An exposed beta sheet offers a binder little to enclose. Recognition has to be spread over a shallow surface, where aromatic rings can be covered but any polar group taken out of water needs a new partner. That was the problem posed by a CBM2 domain-containing protein from an unclassified Symploca, whose site mixed tryptophans and tyrosines with asparagines and glutamines. All structures and changes in binding described here were computed, and none was measured.

The target sequence, possibly a single domain of the protein: MEPGQSQELGFCANKLGWDYQPQRISANVISNTSHTQPSVSFAKSPSRLQVVSNLYSDWHNGFCVNLRVINQSNTKVRDWQVKFRMNQAAINNSWNGNFRSQGSQYQVTPLDWGRVIEPGQSQYLGFCANKLGSDYQPRQISVASRG

The starting binder, a 93-residue miniprotein: MSKELKKKVEKFLSENYKAEFDDDDKLYEYRHKNFDASFELEDDESQPILILAAYRHDGKLAFSMPAAIKGDYEERISELIKAFNNQLEILEQ

Here is the predicted structure of the unmutated complex.
């Protein structure tokens, strides 16, 4: 059994993992809605997209967040975009999205291969960040799409 | 079909990253200093989901990176693994 240290990855004996489903963000809970509140839809239909966040890894000076963008409609969704605010954090690693920031505002757009989400499917993305103070958690997370 | 894509992804990971896939557990591990990492491949919402997870040696989940897998998967998986390894290095510091 080798510790998987060949190049970047290798494999090793079993061990943990057996019952640990990394929560696929599937963290059953949606702490943040995809938008503030479907306004009773006085207007009409709420968002076709839902975003679920899971701040599952949190240590002394950093944390990680997984985001799942769910197409809860029966049509394709194109060019989704996630927005959120982080007051005292700086992203140092991200995947599966183009993360941009201006001040404390963050915007994530899909990579080319992730622009379309089929009905009932999801796109998964995330980031890890350094804590710059005690108010480091993402807030006001929302999602929208152009098509 | 997603089942065929899943098998192709398993083969890709086995051949390029020395991952080993069991029937239902799909557990693959390697050790990186203070972490054990695993690859899981499951089918959700009719799409294969690859999950890279890092656990501390006491078994506690340190972080995970799930990703839906589509056609252009080799580049996507390679980029995901790069981000995963980068995160392991960050945590080691």
């Amino acid at each position: 059994m080798e510790p998987g240290q060949s190049q970047e990855l290798g494999f090793c004996a079993n061990k943990l993992g057996w019952d640990y489903q990394p929560q696929r963000i599937s963290a059953n809970v949606i702490s943040n809605t995809s938008h503030t509140q479907p306004s009773v839809s006085f207007a009409k239909s709420p968002s076709r997209l839902q975003v679920v966040s899971n701040l599952y890894s949190d240590w002394h000076n950093g944390f990680c967040v997984n985001l799942r963008v769910i197409n809860q409609s029966n049509t394709k969704v194109r060019d989704w975009q996630v927005k959120f605010r982080m007051n005292q954090a700086a992203i140092n690693n991200s995947w599966n999205g183009n993360f941009r920031s201006q001040g404390s505002q963050y915007q994530v757009t899909p990579l080319d291969w992730g622009r379309v989400i089929e009905p009932g499917q999801s796109q998964y993305l995330g980031f890890c960040a350094n804590k710059l103070g005690s108010d480091y958690q993402p807030r006001q997370i929302s999602v929208a799409s152009r098509g | 079909m997603s089942k065929e894509l899943k098998k192709k992804v398993e083969k890709f990971l086995s051949e390029n990253y020395k991952a080993e896939f069991d029937d239902d557990d799909k557990l693959y591990e390697y050790r990186h200093k203070n972490f054990d990492a695993s690859f899981e491949l499951e089918d959700d919402e009719s799409q294969p989901i690859l999950i890279l997870a890092a656990y501390r040696h006491d078994g506690k989940l340190a972080f995970s990176m799930p990703a839906a897998i589509k056609g252009d998967y080799e580049e996507r998986i390679s980029e995901l693994i790069k981000a995963f390894n980068n995160q392991l290095e960050i945590l080691e510091q």

The binder's fifth strand made backbone hydrogen bonds to target Ser57, Tyr56 and Asn66. Its second helix lay across target Asn93, Trp95 and Trp113, while a loop and its fourth strand met target Arg68 and the stretch from Gln121 to Tyr124. Each step introduced mutations into the best design so far, the incumbent, and was judged against it.

The first step changed Phe84 to Leu and Asn85 to Glu in the binder's second helix, and predicted binding was reduced. Neither position held a steady contact with the target before or after. The binder shifted, however, and its Ala68 left target Tyr124. The effect was presumably indirect, perhaps through the way the helix packed against the rest of the binder.

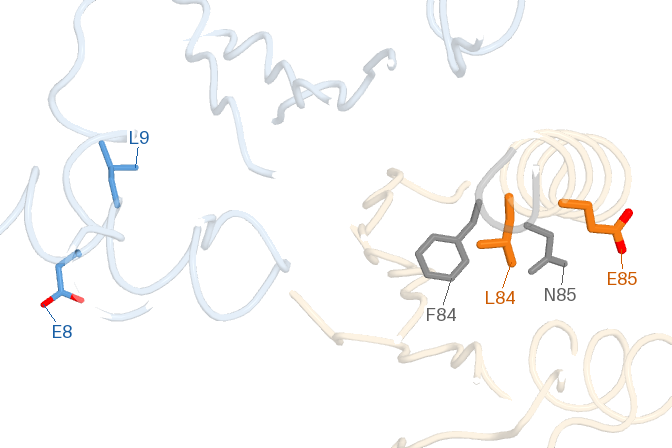
Phe84 to Leu and Asn85 to Glu near target Glu8 and Leu9, with old side chains in gray, new ones in orange and target residues in blue. Only one of the repeated predictions is pictured each time, with dashes for its possible hydrogen bonds; the description keeps to bonds found in a majority of the models.

Glu40 to Lys and Arg56 to Asn, in the binder's third and fourth strands, left predicted binding essentially unchanged. Glu40 had only grazed target Tyr20, whereas the lysine lay against target Leu16; position 56 stayed out of contact. Binder Ile51 also reached target Trp18 as the pose moved. These peripheral additions brought no net gain, and the starting design remained the incumbent.

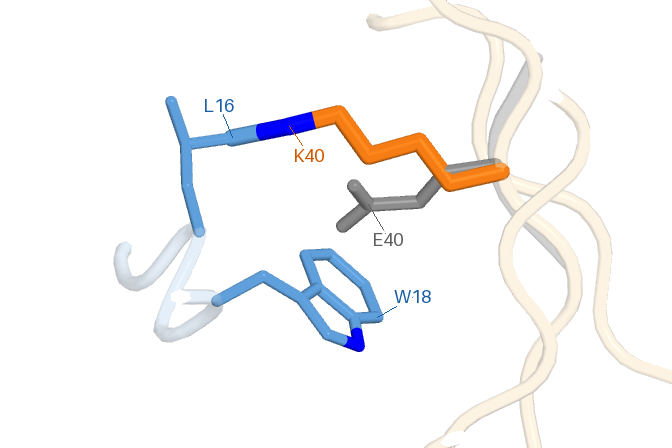
Glu40 to Lys beside target Leu16 and Trp18, with the old binder laid onto the new pose.

Phe39 to Lys in the third strand, together with Arg76 to Phe in the second helix, was computed to be strongly unfavorable. The variant could not be placed on the target with confidence, so its contacts were unknown. Arg76 had rested on target Trp113, a natural partner for arginine. Phe39 had no steady target contact, but if it belonged to the binder's core, a charge there would have been costly.

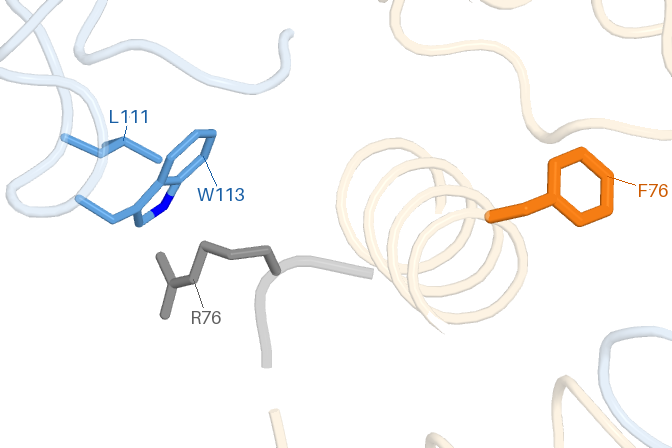
Arg76 to Phe near target Leu111 and Trp113, with the variant laid onto the earlier pose.

Next, Leu27 to Asn in the second strand and Glu45 to Ala in a loop were predicted to be harmless. Position 27 only brushed the target in either form. Glu45, though, had formed a salt bridge with target Arg68 and hydrogen bonds with target Gln121 and Ser122, all of which disappeared. Exposed polar interactions may be worth little when water can replace them.

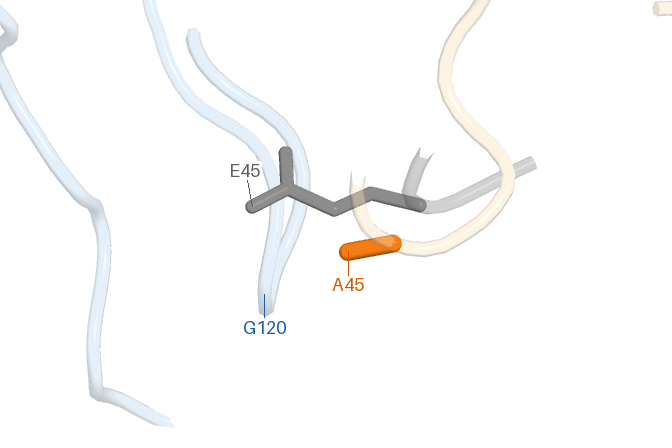
Glu45 to Ala near target Gly120, with the old binder laid onto the new pose.

Computed binding went down sharply with Arg31 to Asn in a loop and Gln47 to Tyr in the fourth strand. The tyrosine kept the glutamine's contact with target Gln121 and its hydrogen bond to the backbone of target Ser122, and added packing against that serine and target Tyr124. Position 31 had no steady partner either way. The contacts therefore did not account for the loss.

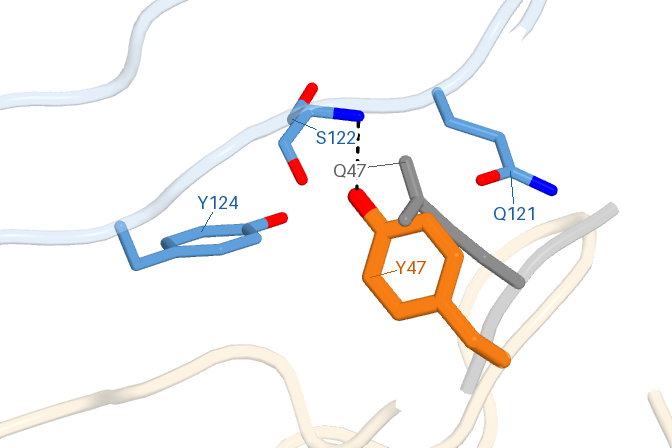
Gln47 to Tyr with target Gln121, Ser122 and Tyr124.

Arg31 to Tyr with Phe39 to Leu was predicted to be very harmful. Neither binder position engaged the target steadily, before or after, yet the pose moved. Both had now figured in an earlier large loss as well, suggesting that one or both helped maintain the binder's own shape.

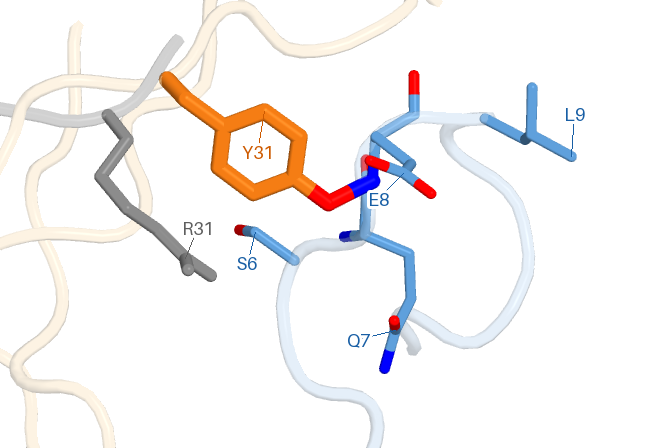
Arg31 to Tyr near target Ser6, Gln7, Glu8 and Leu9, with the old binder laid onto the new pose.

When Glu45 to Arg was combined with Arg76 to Lys, predicted binding was reduced. The lysine still lay on target Trp113, but the new arginine lost all the glutamate's interactions. Since alanine at 45 had been tolerated, that loss alone was an unlikely explanation. Placing a positive charge where target Arg68 had met a negative one may have been the greater problem.

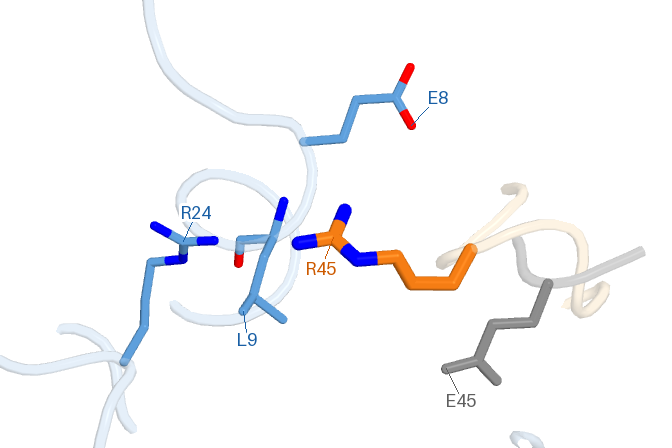
Glu45 to Arg with target Glu8, Leu9 and Arg24, the old binder being laid onto the new pose.

Tyr17 to Phe in the first helix and Gln47 to Ser were computed to be unfavorable. Position 17 stayed clear of the target. Serine was apparently too short to do the glutamine's work at target Gln121 and Ser122, and a new hydrogen bond from binder Ser64 to the backbone of target Leu16 did not compensate.

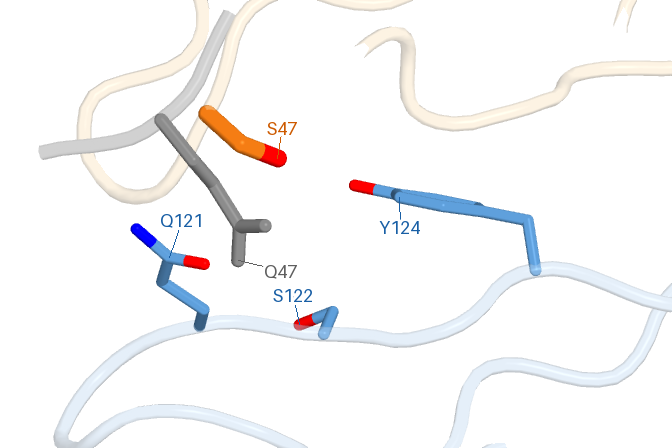
Gln47 to Ser with target Gln121, Ser122 and Tyr124.

Glu29 to Arg in a loop and Leu80 to Pro in the second helix made little difference to predicted binding. Position 29 gave up a faint contact with target Phe11. The proline lost leucine's packing on target Trp95, and binder Asn86 lost its hydrogen bond to target Asn93. Proline usually strains a helix, and the contacts left this tolerance unexplained. The starting design was still the incumbent.

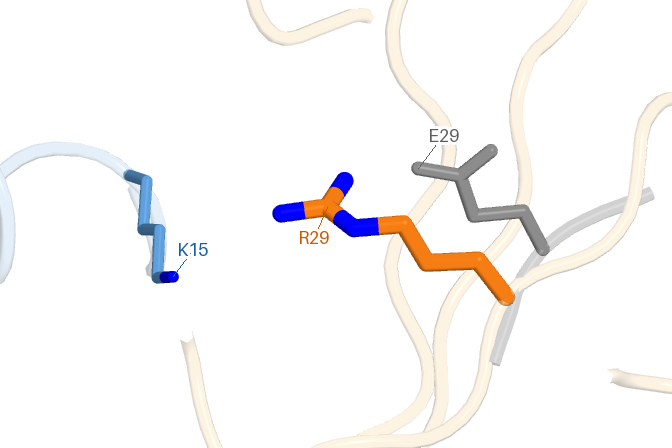
Glu29 to Arg near target Lys15, with the old binder laid onto the new pose.

Glu79 to Tyr and Ala83 to Gln, a turn apart on the second helix, were predicted to be helpful, and the variant became the incumbent. Glu79 had scarcely reached target Leu111. The tyrosine packed against target Trp95, Asn96, Leu111 and Trp113 and hydrogen-bonded to the backbone of Asn96. Gln83 kept the backbone hydrogen bond to target Asn93 and added packing on Trp95. Binder Leu61 also replaced Phe63 against target Tyr56.

Tyrosine plausibly suited this patch because its ring could cover nonpolar surface while its hydroxyl found a polar partner, although the glutamine may have shared the credit.

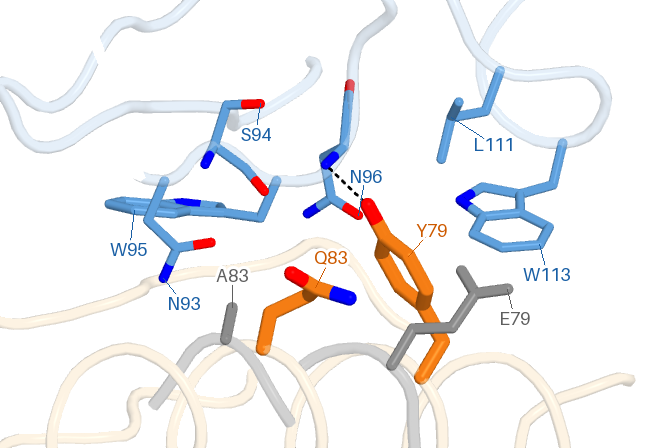
Glu79 to Tyr and Ala83 to Gln with target Asn93, Ser94, Trp95, Asn96, Leu111 and Trp113.

On this new background, Ala68 to Leu in the fifth strand and Arg76 to Lys left predicted binding about the same. The leucine kept target Tyr124 and reached target Gln121, while the lysine again lay on target Trp113. Binder Phe63 regained target Tyr56, but binder Pro66 lost its packing on target Asn66. The extra bulk seemed merely to redistribute contact along the strand.

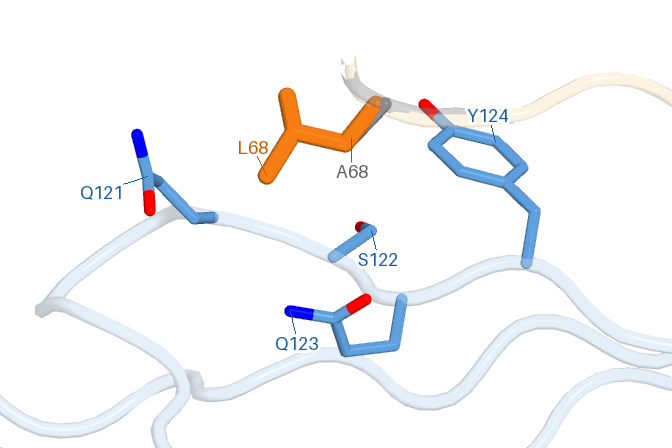
Ala68 to Leu with target Gln121, Ser122, Gln123 and Tyr124, the old binder being laid onto the new pose.

Asp25 to Leu in the second strand and Phe63 to Tyr in the fifth sent computed binding down. The leucine found target Gln7 and Phe11, where aspartate had no steady partner. Phe63 had packed on target Cys64, and the tyrosine also touched target Tyr56, Trp95 and Cys128, while binder Leu61 lost Tyr56. The added hydroxyl made no evident hydrogen bond, so it may have been buried at a cost.

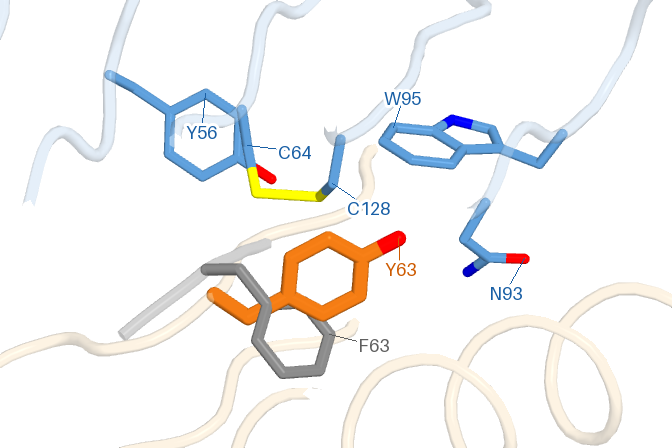
Phe63 to Tyr among target Tyr56, Cys64, Asn93, Trp95 and Cys128, with the old binder laid onto the new pose.

Glu40 to Met with Ala62 to Val was predicted to be harmful. The methionine gained contact with target Lys15, and the valine preserved the fifth strand's backbone hydrogen bond to target Ser57. Binder Phe63 and Lys70 gained contacts, but Leu61 left target Tyr56 and binder Ile90 left target Asn93. A branched side chain at 62 may have altered how the strand sat, though its effect was not isolated.

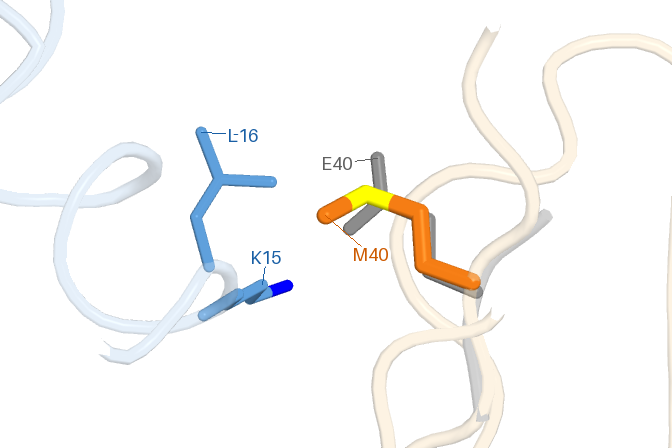
Glu40 to Met beside target Lys15 and Leu16, with the old binder laid onto the new pose.

Arg31 to Lys, paired with Phe63 to Tyr, greatly reduced predicted binding. Position 31 lost only a glancing contact with target Gln5. Tyr63 made the same wider contacts as before, again without an evident hydrogen bond, and binder Leu61 again left target Tyr56. This time binder Tyr79 also came off target Asn96 and Leu111. Even a replacement that kept Arg31's charge had accompanied a large loss, hinting at a structural role specific to arginine.

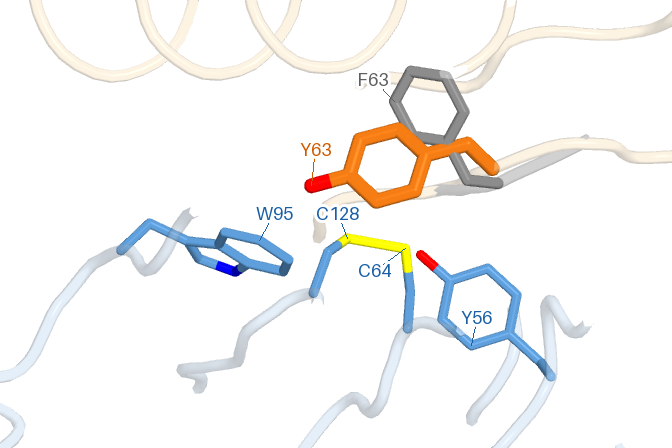
Phe63 to Tyr among target Tyr56, Cys64, Trp95 and Cys128, with the old binder laid onto the new pose.

Asp25 to Glu and Glu29 to Asn were computed to be neutral. Neither binder position had a steady partner in either design, although Phe63 returned to target Tyr56. Exchanging polar residues away from the interface would be expected to matter little, and the incumbent stood.

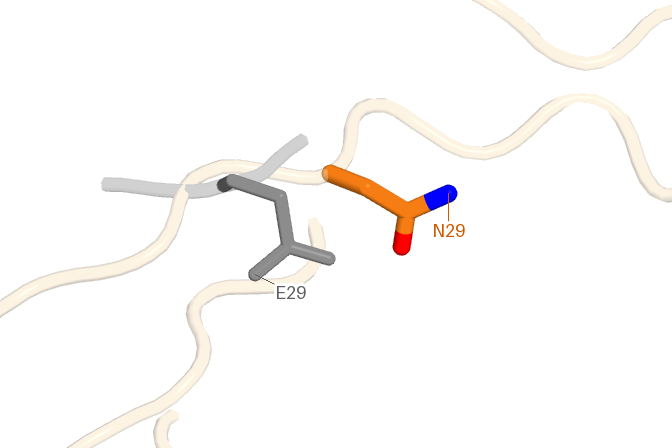
Glu29 to Asn, with the old binder laid onto the new pose and no target residue near enough to be drawn.

With Arg76 to Val and Tyr79 to Ser, computed binding went down. Valine still touched target Trp113, but serine kept none of the tyrosine's packing on target Trp95, Asn96, Leu111 and Trp113, nor its hydrogen bond. Because binder Gln83 was still present, the result supported a real contribution from the ring at 79, although the valine could also have been costly.

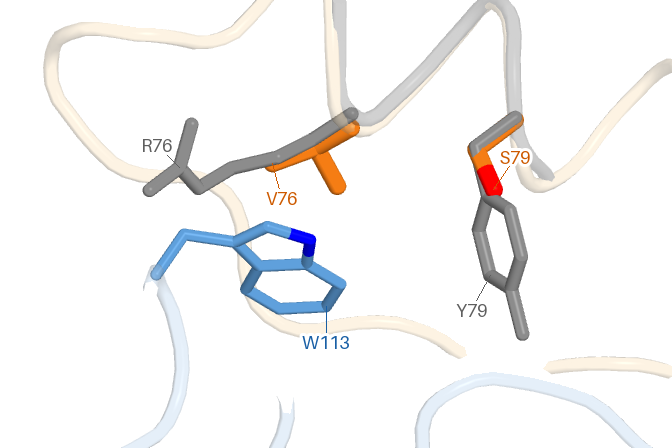
Tyr79 to Ser and Arg76 to Val near target Trp113, with the old binder laid onto the new pose.

Ser64 to Arg in the fifth strand and Ile90 to Tyr in the second helix were computed to be highly unfavorable. The arginine kept the serine's contacts with target Tyr56 and Asn66, added a backbone hydrogen bond to Tyr56 and reached target Gly17. The tyrosine hydrogen-bonded to target Asn92 and Asn130 but lost isoleucine's packing on target Asn93, and binder Leu61 left Tyr56. The new bonds gave no warning of the outcome; the larger side chains may have crowded the interface.

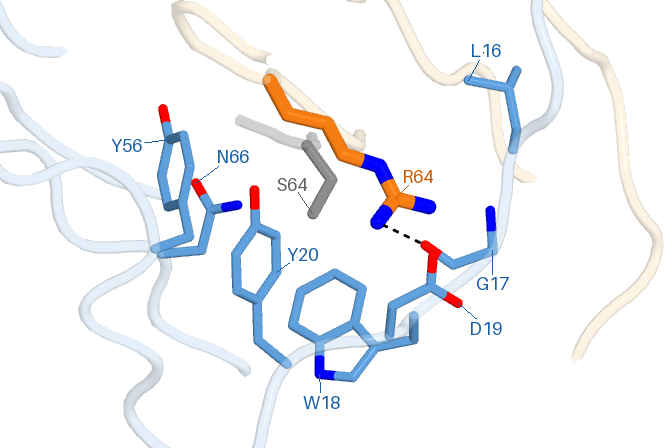
Ser64 to Arg with target Leu16, Gly17, Trp18, Asp19, Tyr20, Tyr56 and Asn66.

Pro66 to Phe and Ala67 to Thr, neighbors in the fifth strand, improved predicted binding and gave a new incumbent. Phenylalanine packed on target Asn66 and Tyr124, as proline had. Threonine turned alanine's marginal contact with target Asn96 into a hydrogen bond. In the adjusted pose, binder Asp44 reached target Tyr124 and binder Lys70 hydrogen-bonded to target Gln121. A broader ring, a backbone better suited to a strand and a well-placed hydroxyl could each have contributed.

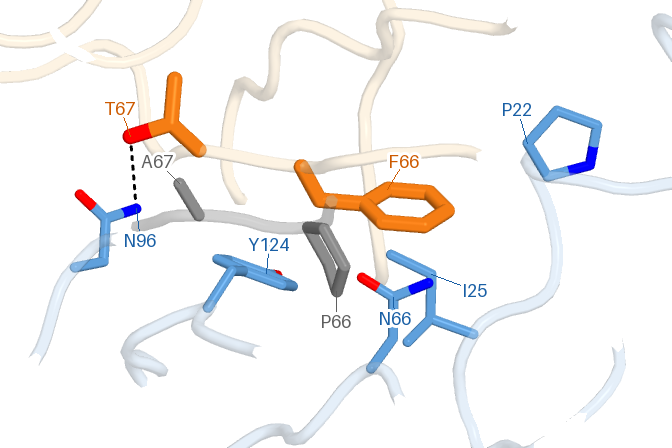
Pro66 to Phe and Ala67 to Thr with target Pro22, Ile25, Asn66, Asn96 and Tyr124.

That variant was the best overall. It carried Pro66 to Phe, Ala67 to Thr, Glu79 to Tyr and Ala83 to Gln, its interface was modelled with confidence, and its predicted binding was far better than that of the starting design.

The final binder sequence: MSKELKKKVEKFLSENYKAEFDDDDKLYEYRHKNFDASFELEDDESQPILILAAYRHDGKLAFSMFTAIKGDYEERISYLIKQFNNQLEILEQ

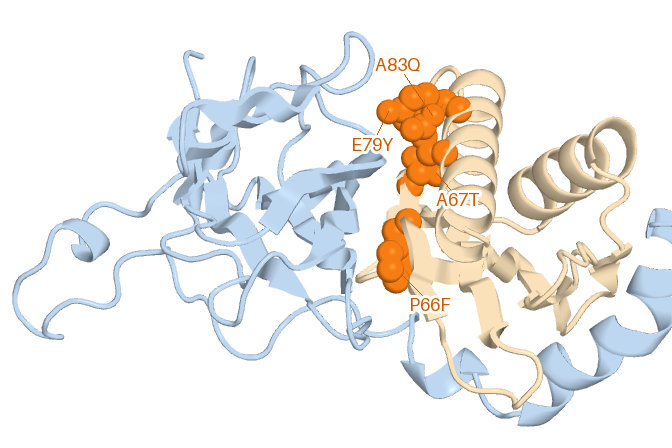
The whole final complex, with the target in pale blue, the binder in pale orange and the side chains that differ from the start as orange spheres.

The predictions favored a binder that covered the target's exposed aromatic residues while pairing with the polar groups beside them. On the helix, that meant tyrosine at binder position 79 against target Trp95, Leu111 and Trp113, glutamine at 83 beside target Asn93 and Trp95, and a long basic residue at 76 over Trp113. On the fifth strand, it meant phenylalanine at 66 against target Tyr124 and threonine at 67 for target Asn96, with small residues at 62 and 64 keeping backbone bonds to target Ser57 and Asn66. Binder Gln47 was best left in place against target Gln121 and Ser122, whereas the salt bridge from binder Glu45 appeared dispensable.

The predictions disfavored variants with arginine at binder position 45, tyrosine at 63, a small residue at 79, or added bulk at 62, 64 and 90. They also argued for preserving binder Arg31, Phe39 and perhaps Phe84, despite their lack of steady target contacts. Since mutations came in pairs and the pose commonly shifted, these assignments remained inferences. Extra contact alone was a poor guide: the favored pairs each combined an aromatic ring on the target's aromatic surface with a new hydrogen bond to target Asn96.